Q: An asparagine on a strand of the target sits between an arginine and a phenylalanine, amid the site a nanobody faces. The target is an AraC effector-binding domain-containing protein from Clostridium, possibly just one domain of it.

Target: MEYHIIEKQEIEIVGAIRNFEKCTTNAKINNWQEKNIDIWLFWDEFLNKGMDKKIGNEYKLYRPPFWRMCARQTLDNGENVISIGAEADGKEYKDLDTFKIPASTWVVFETKEFLSKDNNTIESLMKVINTEWLPTSGYEKSMNYEIQVYCPEEEKSNKCGFEVWIPVRKRKILN

Starting nanobody: QVQLVESGGGLVQPGRSLRLSCAASGYDISGKSAAWYRQAPGKQRELVASIYSDGVINYADSVKGRFTISRDNGKNTVYLQMNSLKPEDTAVYYCNVNVNKYWGQGTQVTVSS

This is the structural model for those sequences.
Amino acid sequence: MEYHIIEKQEIEIVGAIRNFEKCTTNAKINNWQEKNIDIWLFWDEFLNKGMDKKIGNEYKLYRPPFWRMCARQTLDNGENVISIGAEADGKEYKDLDTFKIPASTWVVFETKEFLSKDNNTIESLMKVINTEWLPTSGYEKSMNYEIQVYCPEEEKSNKCGFEVWIPVRKRKILN
Amino acid sequence: QVQLVESGGGLVQPGRSLRLSCAASGYDISGKSAAWYRQAPGKQRELVASIYSDGVINYADSVKGRFTISRDNGKNTVYLQMNSLKPEDTAVYYCNVNVNKYWGQGTQVTVSS
């Protein structure tokens, strides 16, 4: 599993947003598909209501390094905010919402596999990140954010189809 | 300067209705997401209803079927129609526009027999 570490200033997303209640029962961990979070329905709405074409074709906002992105924040009260969109370009878009992610150090995991709802690629990657990489890396998650980046086919030179960005900080050494 | 001003709160008996208004100034709310939150004493603020930039509407389970979020872009205003009120709905209600970006000061709703 390939990864790199990068420092980023504040990231602002323009796009569509959904707020979800705190999940209080057994949740599925599957591409953020949980009892109170239907991420596949959100993607379906994003596509079928023309938001993807508006952001991509009309506003031409899908561009490196984030291309099309999906971000999740878990608030202190357990509410989840999920945004699908592009990095802001500084212009005001009346029909788009904005979503801000604080400056942080990020670990970026790259996969050469393409995601679909018919495979478990993201679920398998997140399991490895949480159960293997984070515990042994000397890093810990620094805030309750995650970003998924969807690299377009025509822009890949090494067949990178998908990135996961996790905000991290070095673990304190207790001595 | 952006302001959101909630109104329409008050003291009502159980089973009655209230309509909350959130008037925006200094910001055009057309095409933006809007939401109502509430906070009861000693509890965390919770999401009640959302209307999103693409027109999708969602409700908390505790209010579904009783509350209706709507907006009038001509008046730059978001509404919450609250029917069949229960004592458990007693809280300060807050308007939010552009997902956690702009907040009103709140309006008190008290449901008491």

How should I read the trials?

A: Every structure and binding effect here is predicted, and none is measured. Each trial mutates the parent, the best nanobody so far, and is compared with it. Numbering runs sequentially along each chain, without an antibody scheme.

Q: Would serine 53 to leucine, valine 56 to leucine and asparagine 98 to phenylalanine strengthen the binder's grip?

A: No, the predicted grip weakens greatly, with no reliable pose. In the parent, Ser53 and Asn98 hydrogen-bond to target Asp97 and Thr98 respectively, while Val56 rests against target Arg18, Glu45 and Lys49. Hydrophobic side chains cannot supply those bonds, which may contribute.

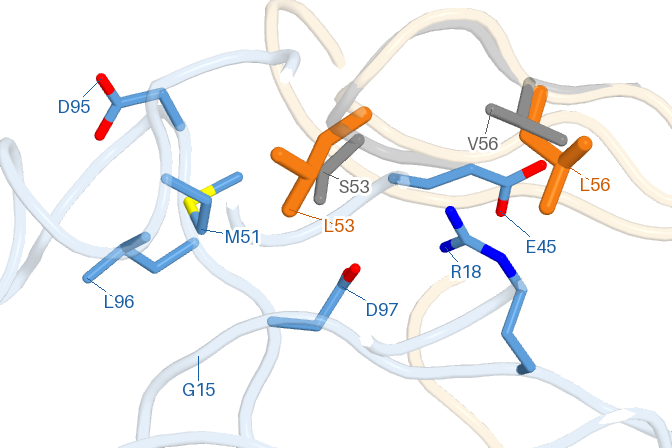
Leu53 and Leu56 overlaid on the parent's pose near target Arg18 and Asp97, with old side chains gray, new ones orange and target residues blue. Only one of the repeated predictions is pictured each time, with dashes for its possible hydrogen bonds; the text follows the consensus of the predictions, so the two can differ.

Q: Give me a call on tyrosine 27 to glycine, tyrosine 52 to alanine and serine 53 to methionine: keep, cut, or indifferent?

A: Cut; predicted binding worsens sharply. In CDR2, Ala52 only grazes target Ile17 and Arg18, which the tyrosine covered, and loses the bond to target Asn19's backbone. Met53 trades its hydrogen bond for packing around target Met51 and Leu96, apparently without compensating. Gly27 gives up only a faint contact.

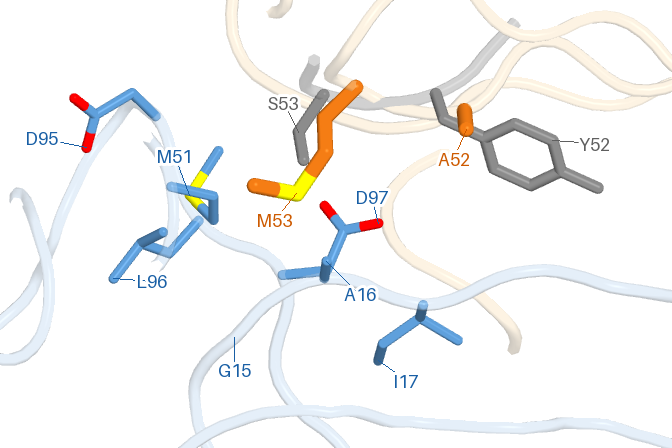
Met53 and Ala52 with target Ile17, Met51, Leu96 and Asp97.

Q: If tyrosine 52 to phenylalanine, tyrosine 59 to arginine and valine 99 to tyrosine were adopted, would they be worth keeping?

A: Yes, predicted binding improves greatly, and this becomes the parent. In CDR3, Tyr99 retains valine's packing on target Ile17 and Val81 and also reaches target Phe99, plausibly covering more hydrophobic surface. Phe52 keeps its packing but loses its hydrogen bond, and Arg59 brushes target Glu21. Binder Tyr27 and Ser50 gain hydrogen bonds while Ser53 loses its own, so no single mutation earns the credit.

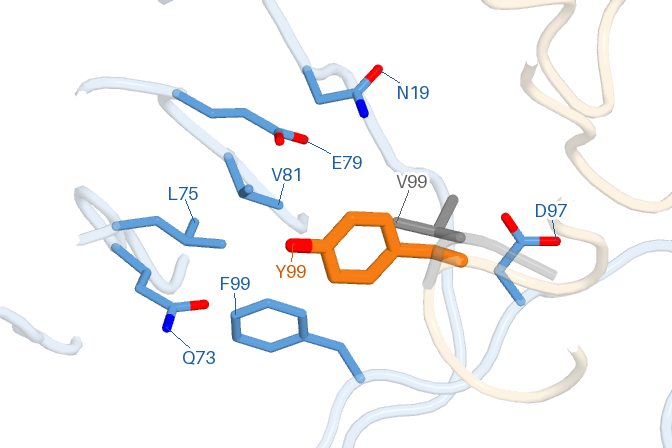
Tyr99 with target Val81, Asp97 and Phe99.

Q: Would serine 33 to glutamine, asparagine 58 to isoleucine and asparagine 98 to histidine tighten the hold?

A: No, the predicted hold is far weaker, and the pose uncertain. The parent's Ser33, in CDR1, hydrogen-bonds to target Asp97 through backbone and side chain, a fit glutamine may overreach. Isoleucine lacks the amide with which Asn58 bonds to target Asn19's backbone.

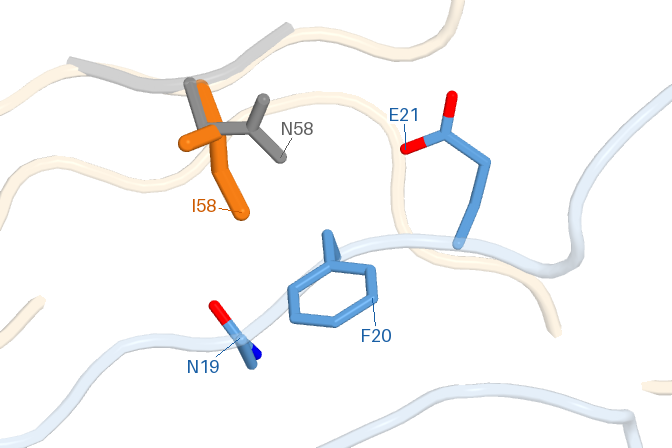
Ile58 overlaid on the parent's pose beside target Asn19, Phe20 and Glu21.

Q: Keep or cut lysine 32 to histidine, serine 33 to aspartate and asparagine 98 to histidine?

A: Cut; computed binding falls steeply, with no dependable placement. The parent's Lys32 forms a salt bridge with target Glu92 and bonds to the backbone of target Tyr93 and Leu96. Histidine is shorter and mostly neutral, and Asp33 could repel target Asp97.

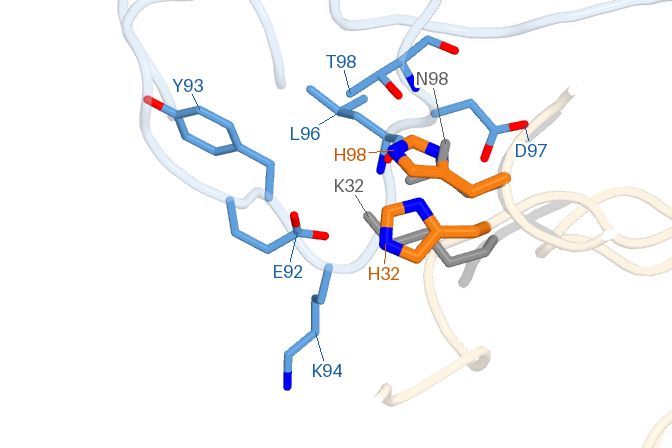
His32 and His98 overlaid on the parent's pose near target Glu92, Leu96 and Thr98.

Q: Would glycine 31 to valine, aspartate 54 to lysine and asparagine 98 to arginine be worth adopting?

A: No, expected binding declines heavily, and the pose is unresolved. Lys54 would replace a salt bridge to target Arg18 with like charges, and arginine may be too long for Asn98's bonds to target Thr98. Gly31 only skims the target's loop.

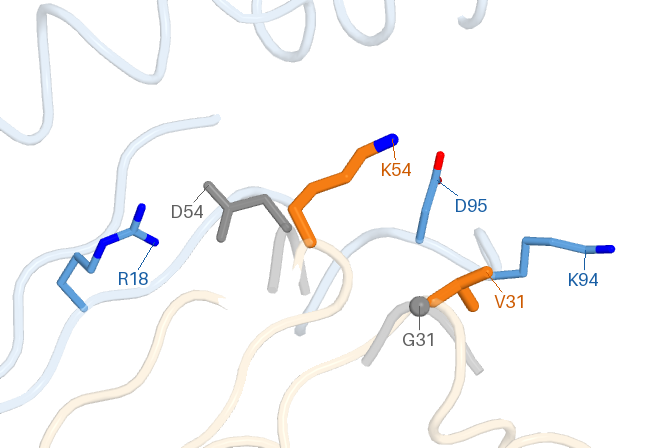
Lys54 and Val31 overlaid on the parent's pose near target Arg18, Lys94 and Asp95.

Q: Would phenylalanine 52 to serine, asparagine 58 to threonine and tyrosine 99 to lysine strengthen the grip?

A: No, the modelled grip weakens greatly, without a trustworthy pose. Both of the parent's rings lie against target Ile17. Serine offers little surface there, lysine brings charge to a hydrophobic patch, and threonine may fall short of target Asn19.

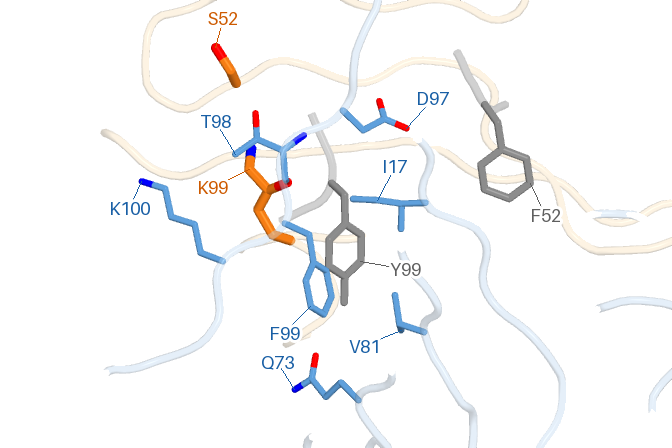
Lys99 and Ser52 with target Ile17, Val81 and Phe99.

Q: What is your call on glycine 31 to aspartate, serine 33 to arginine and serine 53 to aspartate?

A: Cut; predicted binding is far worse, and placement doubtful. Arginine might seem suited to target Asp97, but probably cannot reproduce Ser33's close fit. Both new aspartates would sit near target Asp95, risking repulsion where the parent makes only light contact.

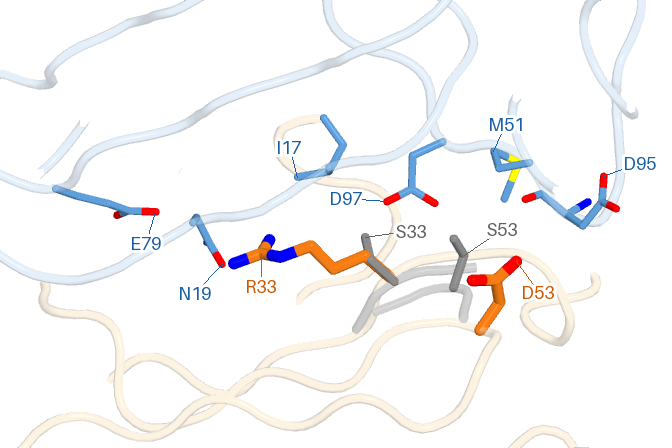
Arg33 and Asp53 overlaid on the parent's pose near target Asp95 and Asp97.

Q: If tyrosine 27 to phenylalanine, serine 30 to asparagine and arginine 59 to histidine went in, should they stay?

A: No, predicted binding declines sharply, with no convincing pose. Phe27 lacks the hydroxyl that bonds to target Glu92. Ser30 and Arg59 scarcely reach the target, so the contacts do not readily explain so large a drop.

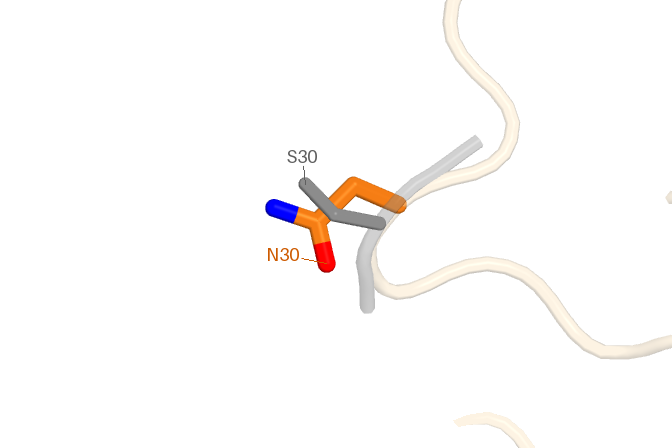
Asn30, with no target residue close enough to be drawn.

Q: Would serine 33 to glutamine, phenylalanine 52 to leucine and asparagine 98 to aspartate improve the hold?

A: No, the computed hold is much weaker, and the pose unclear. Leucine lacks the flat ring that lies on target Ile17 and Arg18. Asp98 keeps asparagine's size but cannot donate a side-chain hydrogen bond, and adds negative charge near target Asp97. Ser33's hydroxyl is also gone.

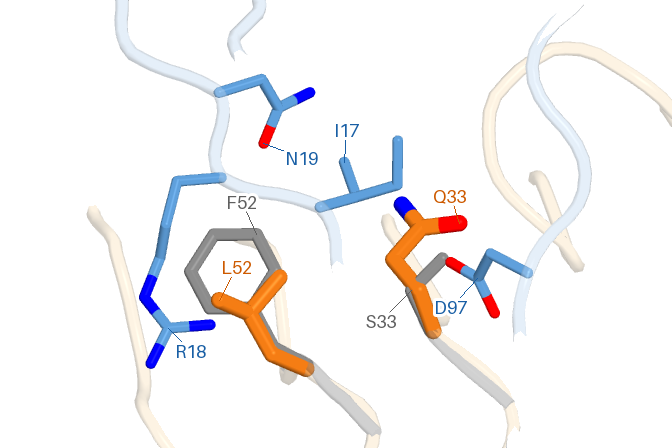
Leu52 and Gln33 overlaid on the parent's pose near target Ile17, Arg18 and Asp97.

Q: Keep, cut, or indifferent on glycine 31 to lysine, phenylalanine 52 to tyrosine and tyrosine 99 to asparagine?

A: Keep; predicted binding improves, making this the parent. Lys31 packs against target Asp95, a complementary charge. The restored Tyr52 keeps the ring's packing and hydrogen-bonds to target Asn19's backbone and side chain. Asn99 gives up target Val81 and Phe99 but still meets Ile17 and bonds to Thr98's backbone. Binder Asp54 and Val56 also regain contact with target Lys49. Credit cannot be divided, but a ring at 99 appears dispensable.

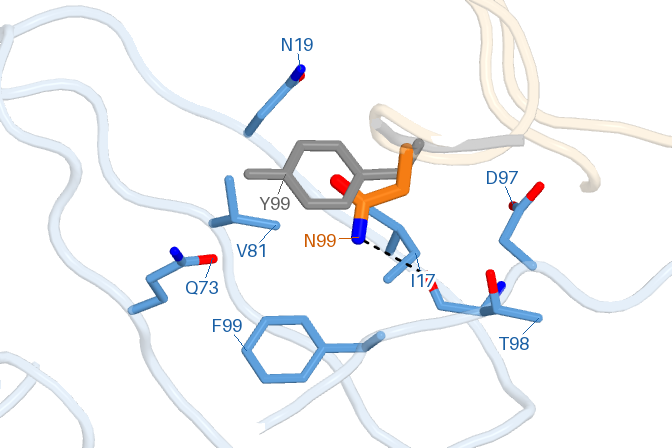
Asn99 with target Ile17, Val81, Thr98 and Phe99.

Q: Would serine 33 to glycine, valine 56 to isoleucine and asparagine 98 to glycine be worth keeping?

A: No, expected binding drops steeply, with no settled pose. The glycines remove side-chain bonds to target Asp97 and Thr98 and may loosen the binder's backbone. Isoleucine could crowd Val56's place against target Arg18, Glu45 and Lys49.

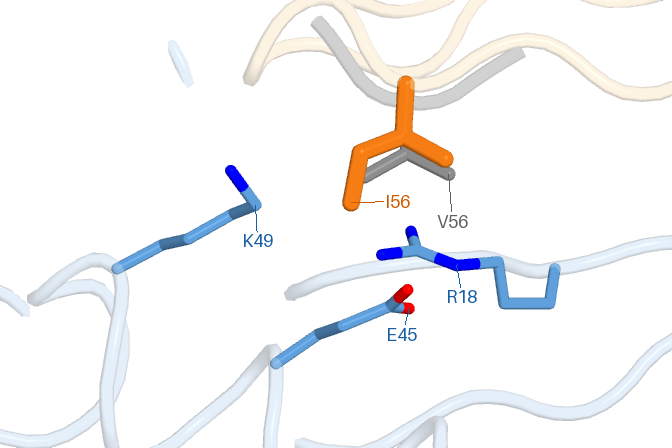
Ile56 overlaid on the parent's pose beside target Arg18, Glu45 and Lys49.

Q: Would serine 50 to histidine, tyrosine 52 to phenylalanine and lysine 101 to leucine strengthen the grip?

A: No, the predicted grip is far weaker, and its geometry uncertain. Ser50 and Tyr52 both bond to target Asn19 in the parent, whereas Lys101 only brushes target Thr98. Phe52 appeared in an earlier parent, so histidine's bulk is a likelier suspect, though untested alone.

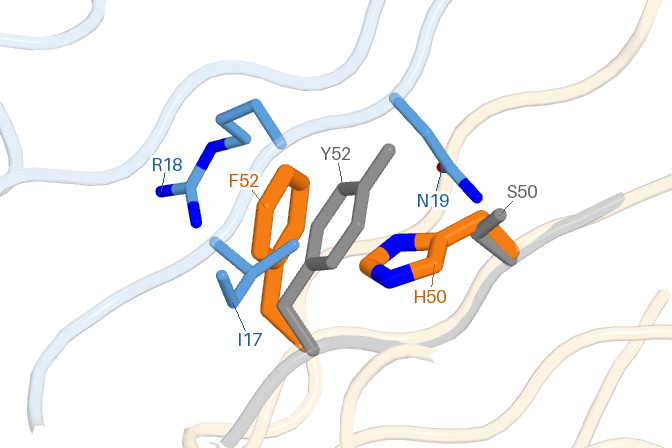
Phe52 and His50 overlaid on the parent's pose near target Ile17, Arg18 and Asn19.

Q: Your call on lysine 31 to tyrosine, serine 33 to asparagine and asparagine 98 to histidine?

A: Cut; modelled binding worsens greatly, without a credible pose. Tyr31 removes the positive charge beside target Asp95. Asn33 and His98 remain polar, but the parent's bonds to target Asp97 and Thr98 may require the original shapes.

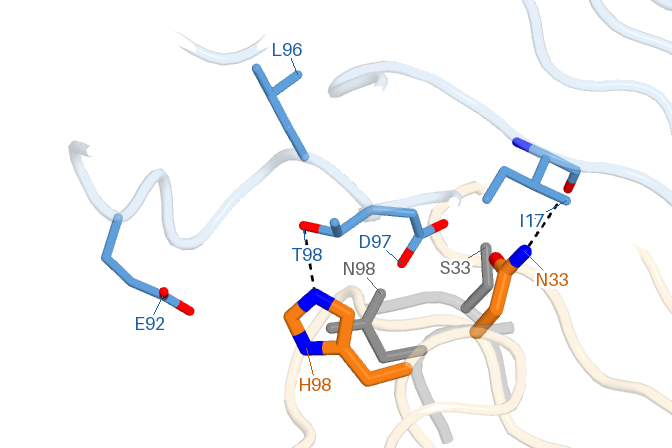
His98 and Asn33 with target Leu96, Asp97 and Thr98.

Q: If aspartate 28 to arginine, tyrosine 52 to tryptophan and asparagine 58 to histidine were adopted, would they help?

A: No, predicted binding declines heavily, and placement is unreliable. Larger side chains at 52 and 58 could disrupt the parent's bonds to target Asn19. Arg28 would bring like charge toward target Lys94, though the parent's Asp28 hardly contacts it.

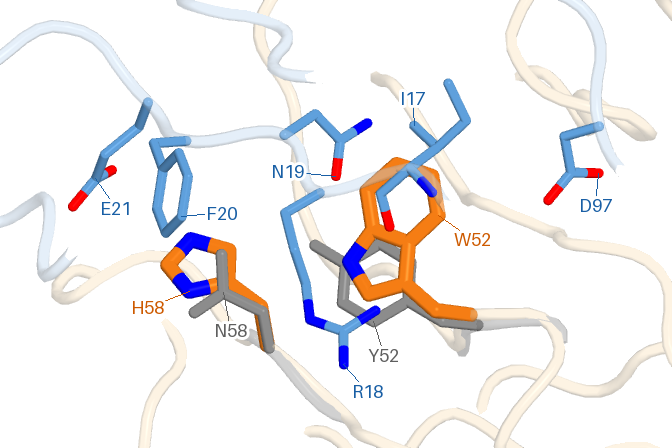
Trp52 and His58 overlaid on the parent's pose near target Arg18, Asn19 and Phe20.

Q: Would tyrosine 27 to histidine, serine 53 to isoleucine and aspartate 54 to arginine tighten the hold?

A: No, the expected hold weakens sharply, with the pose in doubt. Arg54 would face target Arg18 and Lys49, probably costing more than it gains from target Glu45. His27 may not reach target Glu92, and Ile53 adds bulk where serine makes only glancing contact.

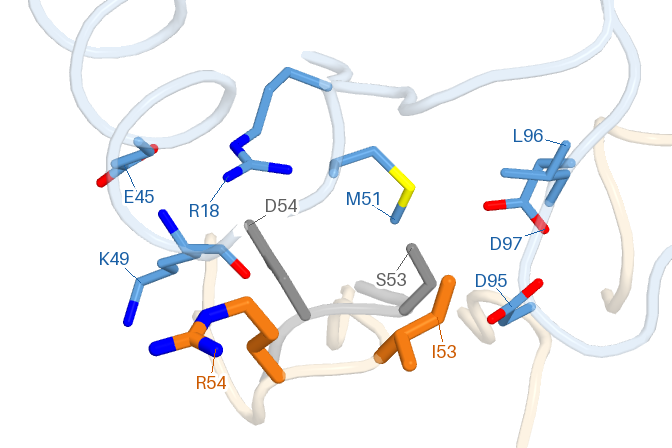
Arg54 and Ile53 overlaid on the parent's pose near target Arg18, Glu45, Lys49 and Asp97.

Q: Keep or cut lysine 31 to asparagine, serine 33 to arginine and valine 56 to isoleucine?

A: Cut; computed binding is far worse, with no firm pose. Asn31 loses lysine's reach and charge beside target Asp95, while Arg33 and Ile56 enlarge residues already touching target Asp97 and Arg18 respectively, so crowding is plausible.

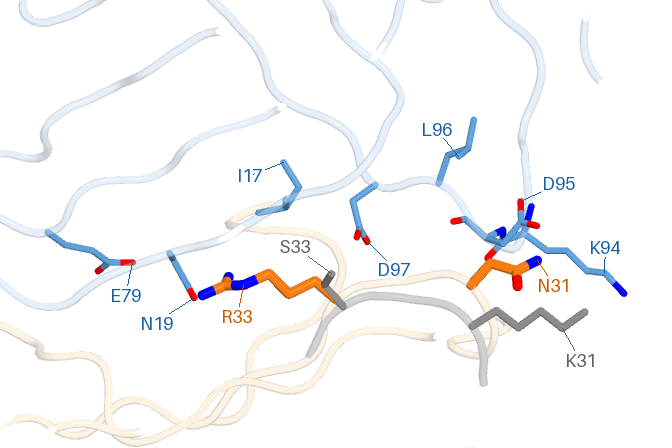
Arg33 and Asn31 overlaid on the parent's pose near target Asp95 and Asp97.

Q: Would serine 33 to asparagine, serine 50 to aspartate and asparagine 98 to tyrosine be worth adopting?

A: No, predicted binding falls greatly, and no pose is dependable. The mutations replace compact hydrogen-bonding partners of target Asp97, Asn19 and Thr98 respectively, and the added bulk or charge may spoil those fits.

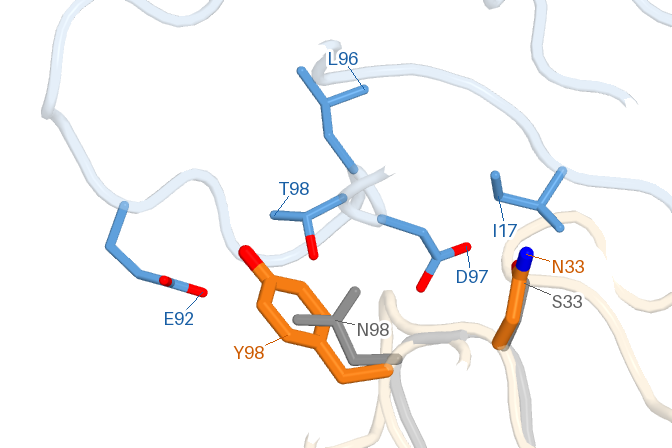
Tyr98 and Asn33 overlaid on the parent's pose near target Asp97 and Thr98.

Q: Which design comes out best?

A: The one from the eleventh trial, with a confidently modelled interface and far better predicted binding than the start. Its net mutations are glycine 31 to lysine, tyrosine 59 to arginine and valine 99 to asparagine.

Final nanobody: QVQLVESGGGLVQPGRSLRLSCAASGYDISKKSAAWYRQAPGKQRELVASIYSDGVINRADSVKGRFTISRDNGKNTVYLQMNSLKPEDTAVYYCNVNNNKYWGQGTQVTVSS

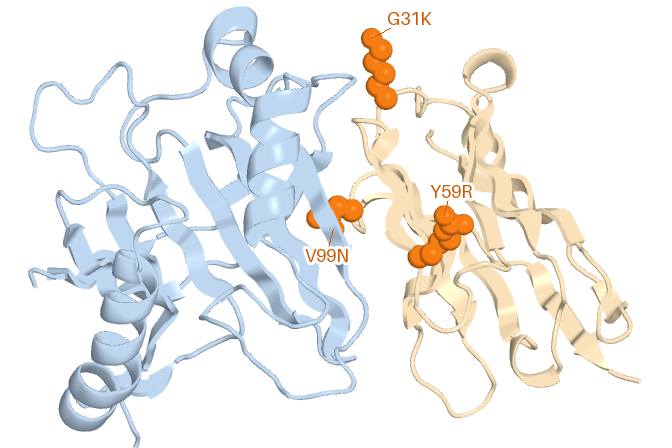
The final complex, target pale blue and binder pale orange, with side chains that differ from the start as orange spheres.

Q: What does this target want from a binder?

A: The predictions favor compact polar residues along its strands: binder Ser33 for target Asp97, Asn98 for target Thr98, and Ser50 and Asn58 for target Asn19. They favor tyrosine or phenylalanine at 52 over target Ile17 and Arg18, with Asp54 and Val56 alongside. Position 99 accommodates valine, tyrosine or asparagine against target Ile17. Binder Tyr27, Lys31 and Lys32 suit the target loop bearing Glu92 and Asp95. Framework Tyr37, Gln44, Arg45 and Leu47 also make contact but go untested.

The predictions argue against replacing residue 33 or 98, adding bulk at 50, 53 or 56, removing the ring at 52, or putting positive charge at 54. Since mutations always come in groups, each preference remains an inference.